# Designing a minibinder against a PadR family regulator

A tyrosine on one of the target's helices is the landmark of this site, touched by two helices of the starting binder at once. The target is a PadR family transcriptional regulator from Parvibaculum sp., and the binder is a 94-residue minibinder. All structures and binding outcomes here are computed, and none is measured.

Target sequence: MQVSTLCLGALMLGDSTGYEINKLFEDGLFSHFLDASYGSIYPALTRLTEQGMLTCTAEAQDGRPDKKVYSLTARGKKALREALMSPVSPDKHRSEFIFASIFAAMLPGQRVAELVDAQLANCREDLARIEDALASDIDCSSKRFVLGYGQVVMKASIEYLEKHRQDIEAAASPETAPDGAGIPA

Starting binder sequence: RELSPEEIDAIIKILIEYFEQNGGNFDEETVKEALAKLDSLDLSAEQKEKIANILRKLYKYHKKNGLNEEEAKEFLFLWFEQYFFDEEAREAAQ

Co-folded model of the target and the binder:
Amino acid sequence: MQVSTLCLGALMLGDSTGYEINKLFEDGLFSHFLDASYGSIYPALTRLTEQGMLTCTAEAQDGRPDKKVYSLTARGKKALREALMSPVSPDKHRSEFIFASIFAAMLPGQRVAELVDAQLANCREDLARIEDALASDIDCSSKRFVLGYGQVVMKASIEYLEKHRQDIEAAASPETAPDGAGIPA
Amino acid sequence: RELSPEEIDAIIKILIEYFEQNGGNFDEETVKEALAKLDSLDLSAEQKEKIANILRKLYKYHKKNGLNEEEAKEFLFLWFEQYFFDEEAREAAQ
């Protein structure tokens, strides 16, 4: 999905600065959709403004540059809807943890245990954020659907890791690898 | 000459890390250290001077107003927006 479409979506949720949009993709609700960096977001905002999809209002600040607040226009809302009427790409599983786990036989047991511990910590942190958001008074069924979807994924991930961590830790290399040790064929 | 989106992201990440490590103190010595960390990016003297000026503005503003990490991050983004992205937009419009 194009960065311009992601910016339109962020501004559908409310007027925002480029920094606030970046926060949505770093730590917010959108952090799980696509990688959108500050360096890519800002050129998209400039182009969308030039195209009449956004307006930009400058707010004066003492000792700082003017704060640029972007707002979605009716043309921008239409463009977002049209983009979402197109087919979406299937989800892509991108995980350094899964990649490292494929090669667990090359790693000491201590390292494999550390990888599993870190992944569990990340999943539990994400689940806690999702559950905090769900505990708030959400009046939007779409937002509740998205959070619920994420909750199920995080709970399932934690459950699998807790139940099966012994399997991957047992695959780890001893200090002296036996003959034929390594990635199973 | 022009910084790629990836280079700008890398620069901001490094500068934020230095702000965190130095407790928000970006004096002239810390500015020099931060710029030295950017040497791997092969920045021009003009680009380095722009970044140094942003850090001096951050330090002066922080000393007067007391910024937390989030506010300092926003400060950097606003100045990078003005110095690097707005200039690129004007050039592209010509």

That tyrosine is target Y38, with Y42 and P43 just beyond it. The target also offers a helix carrying Y19, K23 and E26, a loop from Q61 to D66, and strand residues K67, K68 and Y70. Each mutant is made from the best design so far, initially the starting binder.

Mutant 1. F75V and L78V shrink two residues of binder helix 4 that rest on target R64 and P65, respectively. This mutant is predicted to engage the target about as strongly as the best design so far, and is not kept. Both valines touch P65, which suggests that smaller hydrophobic side chains can serve against this loop.

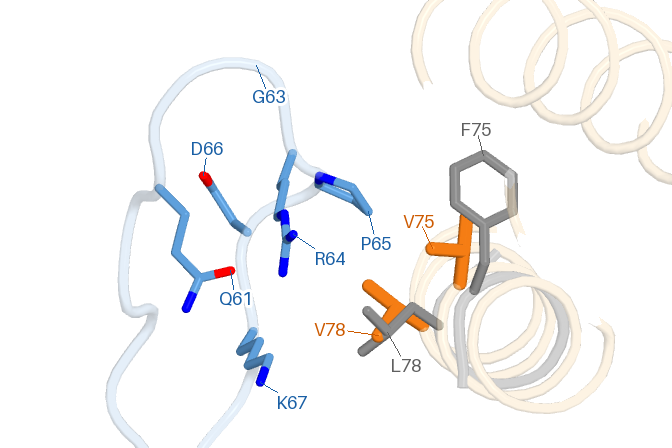
F75V and L78V beside target R64 and P65, with old side chains gray, new ones orange and target residues blue. The close-ups each come from a single predicted structure, whose polar contacts are dashed; the description keeps to bonds found in a majority of the models.

Mutant 2. E81L and D86F make two helix 4 acids hydrophobic. E81 lies against target Y42 and K68 and hydrogen-bonds to Y70, while D86 forms a salt bridge with K68. The computed outcome is strongly negative for binding. The mutant cannot be placed reliably, but removing both acids beside a lysine is a plausible cause.

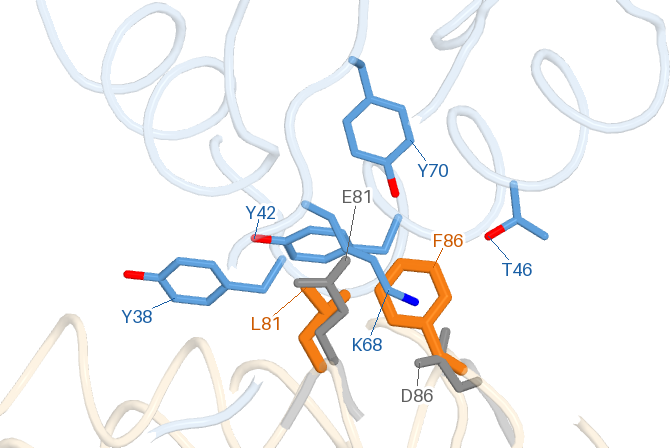
E81L and D86F near target Y42, K68 and Y70.

Mutant 3. D9Q alters a helix 1 aspartate that hydrogen-bonds to target S37 and the backbone of Y38 and G39. In this model, the substitution appears to leave the binder worse at binding. No dependable pose emerges. A short carboxylate suits the exposed backbone amides at a helix's start, and the longer, neutral glutamine probably fits them less well.

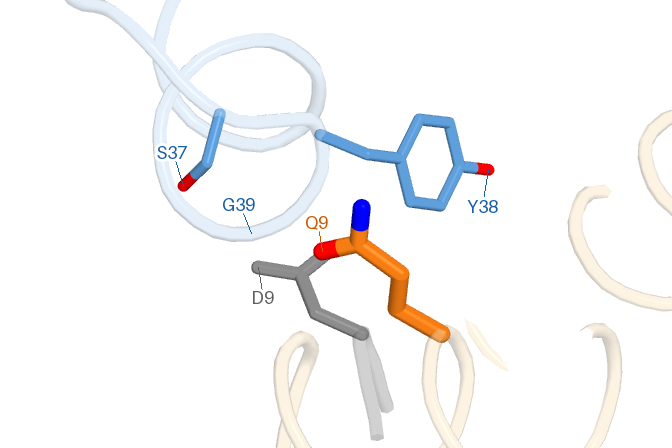
D9Q beside target S37, Y38 and G39.

Mutant 4. F85Y adds a hydroxyl to the helix 4 ring that lies against target Y38, Y42 and P43. Judged against the best design so far, it confers essentially no change in predicted binding and is not kept. The tyrosine retains those contacts and hydrogen-bonds to the target's G39 backbone, so an extra bond need not bring a gain.

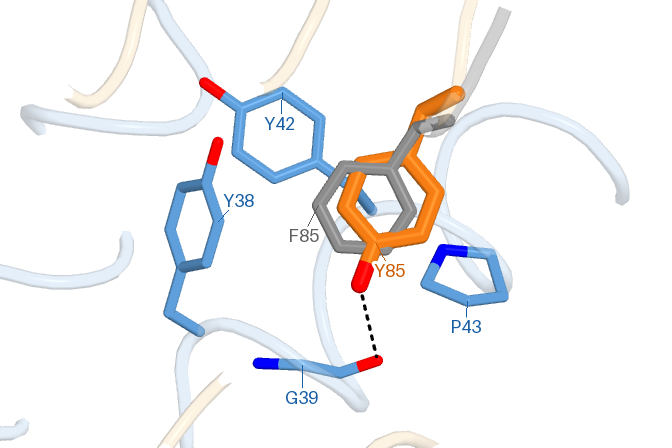
F85Y among target Y38, G39, Y42 and P43.

Mutant 5. E74W and W79Y change helix 4 where E74 touches target Y19 and W79 covers target R64 and P65. The mutant is predicted to engage the target less strongly than the best design so far. Its placement is uncertain, so crowding at position 74 cannot be told apart from lost packing at 79.

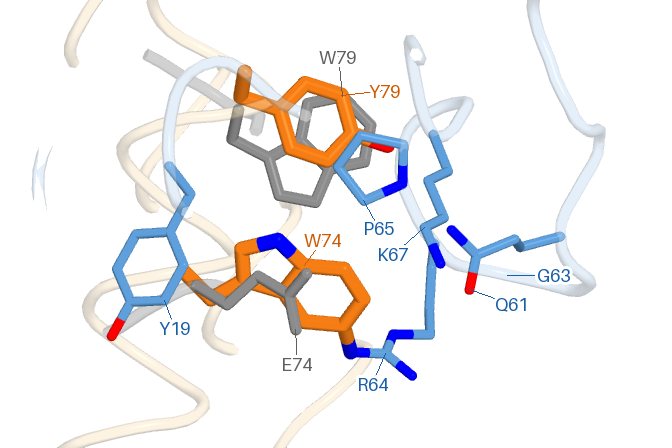
E74W and W79Y near target Y19, R64 and P65.

Mutant 6. I8P, E70I, F77I and Q82H come together. In helix 1, I8 touches target Y38; in helix 4, E70 bonds to target Y19 and K23, F77 contacts Y19, N22 and Y38, and Q82 meets P65. The computed outcome is negative for binding, with no trustworthy pose. Proline may disturb helix 1 and isoleucine cannot form E70's salt bridge, but neither effect is isolated.

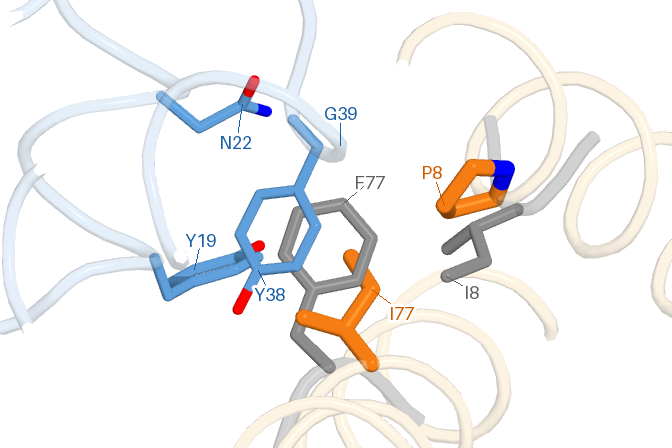
F77I and I8P near target Y19, N22 and Y38.

Mutant 7. D9Q and E81M replace the acids that hydrogen-bond to the target's S37 region and Y70, respectively. In this model, the pair appears to leave the binder far worse at binding, and its position is unresolved. Since D9Q alone costs less, losing the glutamate probably adds a penalty of its own.

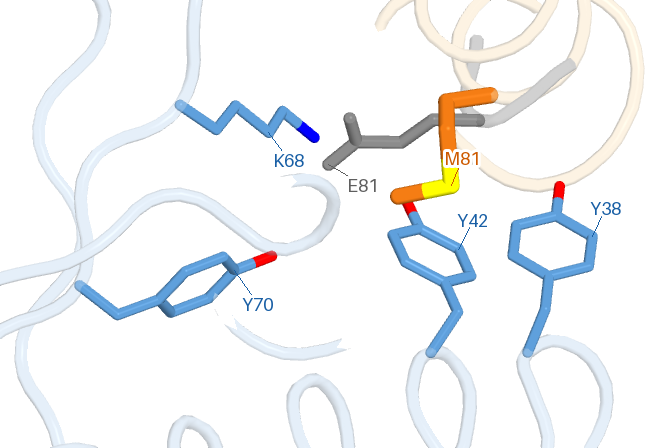
E81M near target Y42, K68 and Y70.

Mutant 8. E70A, F75Q, E81D and F85V run along helix 4. On the target, E70 contacts Y19 and K23, F75 meets R64, E81 reaches Y70, and F85 covers Y38, Y42 and P43. Judged against the best design so far, the set confers diminished predicted binding. Shorter side chains may fall short of their partners, though no reliable pose confirms this.

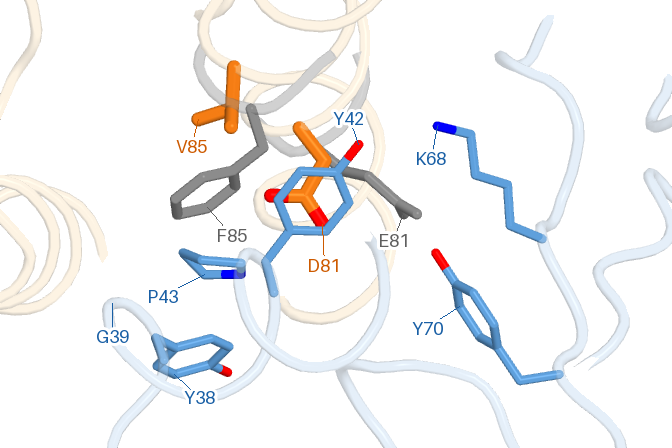
E81D and F85V near target Y38, Y42 and Y70.

Mutant 9. P5L, Y61N, E74V and Q82L span three helices. P5 in helix 1 touches target G39, Y61 in helix 3 rests on target G63 and R64, and E74 and Q82 meet target Y19 and P65. The mutant is predicted to engage the target far less strongly. Its contacts are too uncertain to explain the drop.

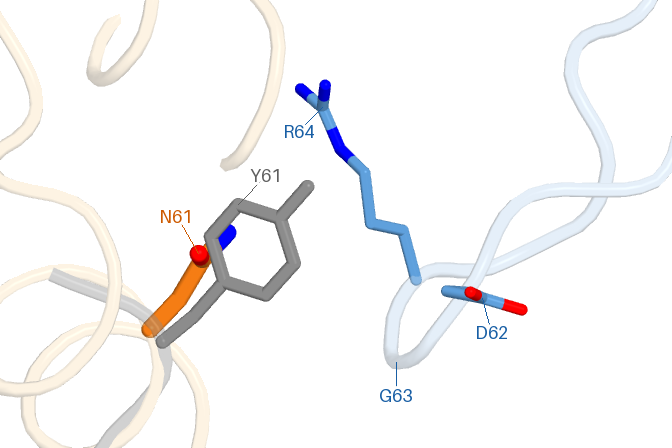
Y61N, laid onto the earlier design's pose, near target D62, G63 and R64.

Mutant 10. P5L, Y61K, E81K and D86E alter the residues facing target G39 and R64, plus both acids beside target K68. The computed outcome is strongly negative for binding, and no pose is dependable. Repulsion between binder K81 and target K68 is a reasonable suspect, although the other substitutions may contribute.

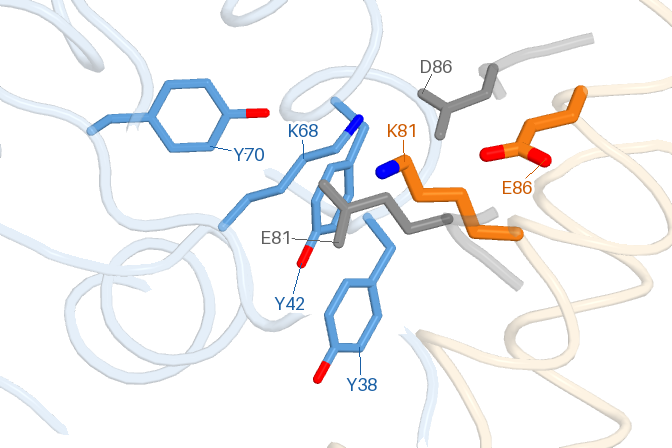
E81K and D86E near target Y42, K68 and Y70.

Mutant 11. V31I enlarges a helix 2 residue that has no lasting contact with the target. In this model, it appears to leave the binder no better or worse at binding, and is not kept. The isoleucine also stays off the interface, which probably explains the indifference.

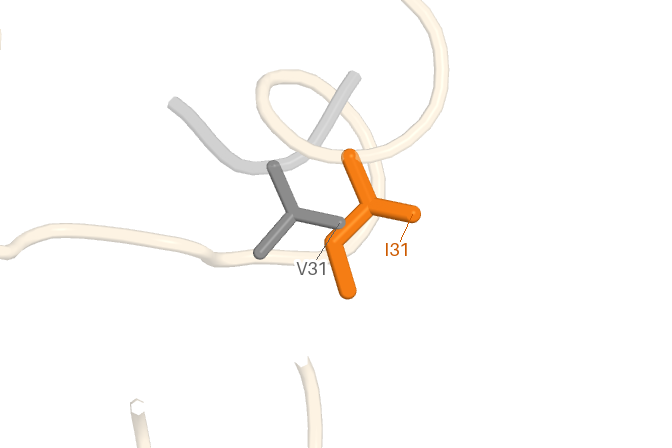
V31I, with no target residue close enough to draw.

Mutant 12. F75Y adds a hydroxyl to the ring resting on target R64. Judged against the best design so far, it confers improved predicted binding and is carried forward. Y75 touches both R64 and P65. Binder Y61 gains a hydrogen bond to target R64, and binder Q82 gains one to the target's D66 backbone. Binder F77's backbone hydrogen bond switches from target Y38 to Y42, and F85 leaves Y38. The benefit may come from a closer fit along the loop.

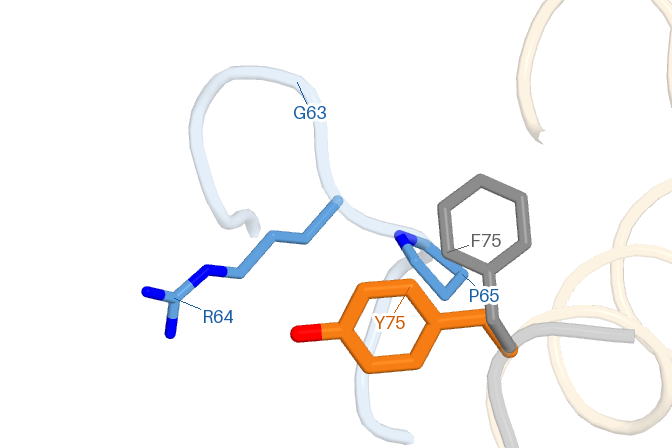
F75Y beside target G63, R64 and P65.

Mutant 13. Y61Q, E74K, Y75M and F77M replace three rings and reverse a charge. Y61 and Y75 contact the target loop, E74 touches target Y19, and F77 spans target G18, Y19, Y38 and Y42. The mutant is predicted to engage the target less strongly than the best design so far. Q61 bonds to the target's G63 backbone and M75 keeps P65, but both lose R64. K74 still touches Y19, and M77 retains only Y19 and Y38. Reduced aromatic coverage is a plausible cause.

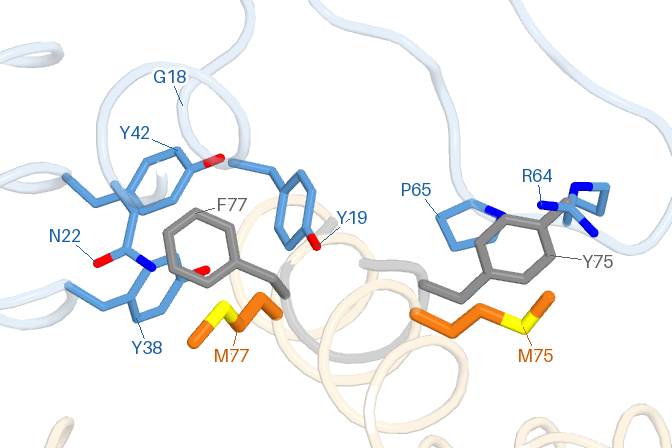
F77M and Y75M near target Y19, Y38, R64 and P65.

Mutant 14. L78I and F85L change the leucine on target P65 and the ring on target Y42 and P43. The computed outcome is positive for binding, and both substitutions are carried forward. I78 reaches target K67 as well as P65, and L85 lies against Y38 and Y42. Binder E81 gains a hydrogen bond to Y38, while binder Y61 and F77 lose their hydrogen bonds. The smaller residue at 85 may let helix 4 settle differently against the tyrosines.

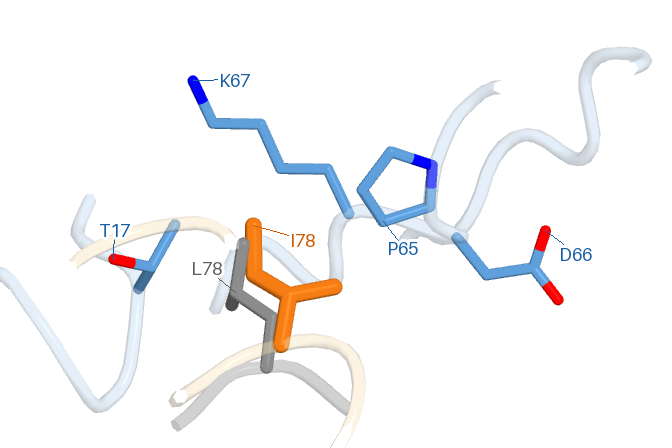
L78I beside target P65, D66 and K67.

Mutant 15. L85F restores phenylalanine where leucine touches target Y38 and Y42, leaving I78 in place. In this model, it appears to leave the binder far worse at binding. The ring contacts Y42 and P43, and hydrogen bonds disappear between binder E81 and target Y38 and between binder D86 and target Y42. This isolates leucine's value in this design, perhaps as the shape that leaves room for those bonds.

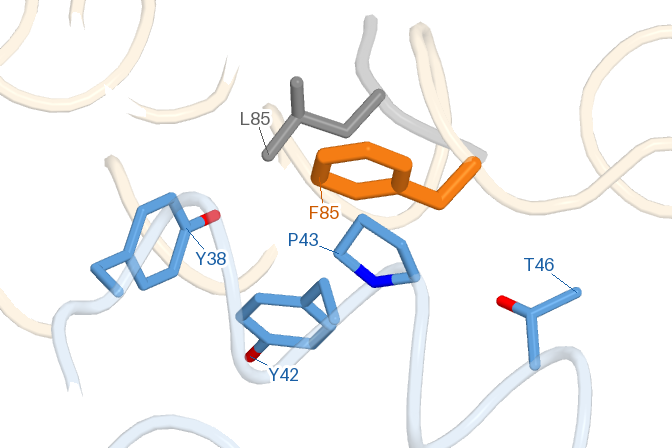
L85F near target Y38, Y42 and P43, with the old binder laid onto the new pose.

Mutant 16. L85Y puts tyrosine in place of the same leucine on target Y38 and Y42. Judged against the best design so far, it confers greatly diminished predicted binding. The ring again sits on Y42 and P43 and the same bonds vanish, although binder E81 finds target Y70. Tyrosine and phenylalanine behave alike, as in mutant 4, which points to ring bulk as the problem.

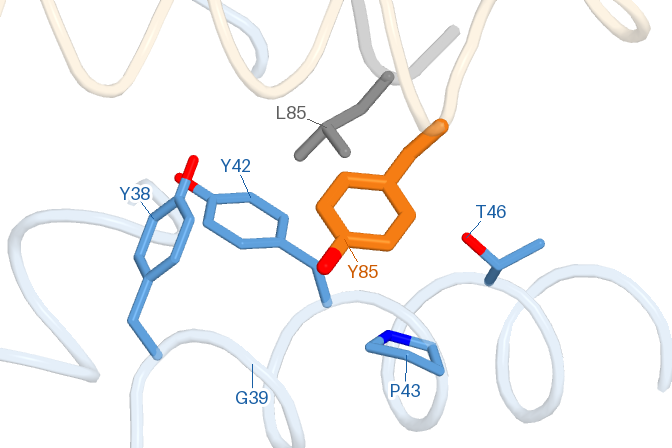
L85Y near target Y38, Y42 and P43.

Mutant 17. P5D, E70L, E81D and L85E are combined. P5 touches target G39 and S40, E70 bonds to target Y19 and K23, and E81 and L85 both contact target Y38 and Y42. The mutant is predicted to engage the target far less strongly, with no settled pose. A lost salt bridge, a shortened acid and a charge in a hydrophobic contact could each contribute.

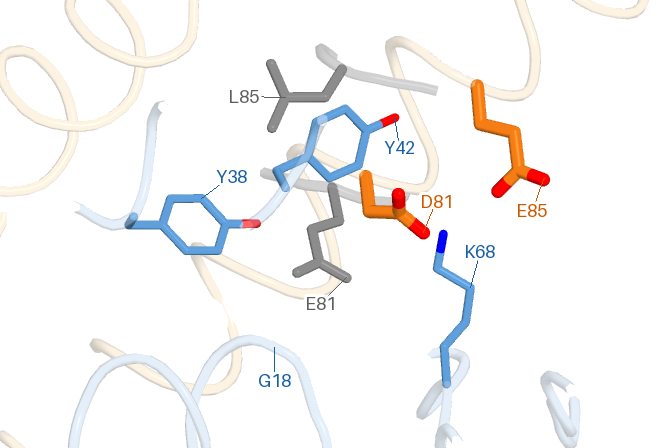
E81D and L85E, laid onto the earlier design's pose, near target Y38, Y42 and K68.

Mutant 18. I12L, E74K, I78E and W79G alter helices 1 and 4. I12 only grazes target Y38, E74 touches target Y19 near the like-charged E20, I78 contacts target P65 and K67, and W79 rests on P65. The computed outcome is positive for binding, and all four are kept. L12 lies against Y38, and K74 keeps Y19 without the charge conflict. E78 still touches P65, hydrogen-bonds to target Q61 and forms a salt bridge with R64, while G79 hardly reaches P65. Better charge matching may outweigh the lost tryptophan packing, but no substitution can be credited alone.

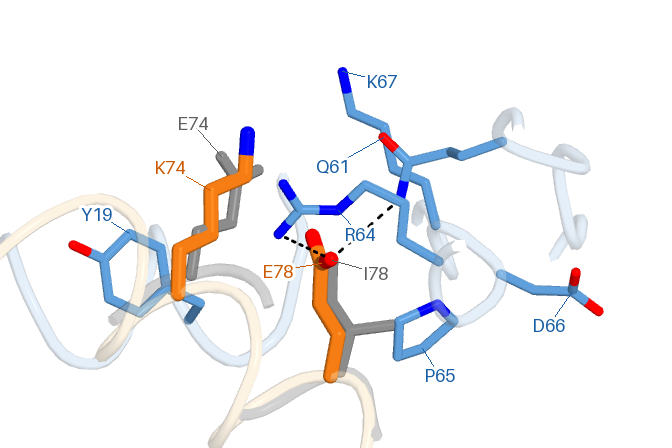
I78E and E74K near target Y19, Q61, R64 and P65.

Mutant 18 is the best design overall, differing from the start by I12L, E74K, F75Y, L78E, W79G and F85L. Its predicted binding is far better than the starting binder's, and its interface is modelled with confidence.

Final binder sequence: RELSPEEIDAILKILIEYFEQNGGNFDEETVKEALAKLDSLDLSAEQKEKIANILRKLYKYHKKNGLNEEEAKKYLFEGFEQYFLDEEAREAAQ

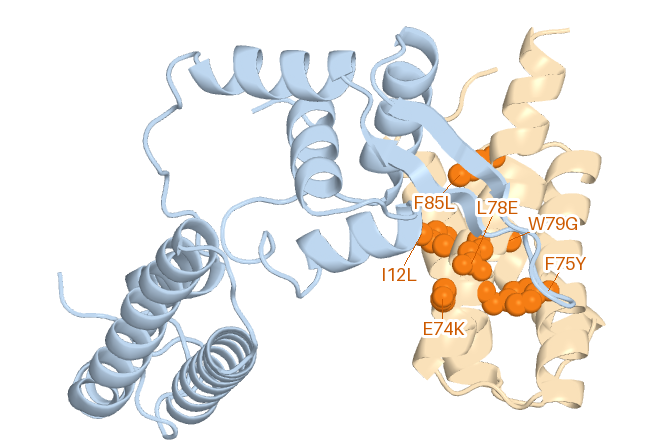
The final complex, with the target pale blue, the binder pale orange and side chains that differ from the start as orange spheres.

The predictions favor a binder that presents helix 4 across the site, supported by aspartate at position 9 against target S37 and the neighboring backbone. Around target Y38, Y42 and K68, they favor leucine at binder position 85 flanked by the acids E81 and D86. Against target R64 and P65, they favor tyrosine at 75, accompanied by binder Y61 and E78. Binder F77 bridges target Y19 and Y38, while binder E70 and K73 pair with target K23 and E26. The preferences at 9, 75 and 85 rest on single substitutions; the others are inferred from contacts or combined changes.

The predictions disfavor glutamine at 9 and an aromatic ring at 85. They also argue against stripping several rings from positions 61, 75 and 77 together, and against replacing E81, since every mutant that changes it is expected to bind less well.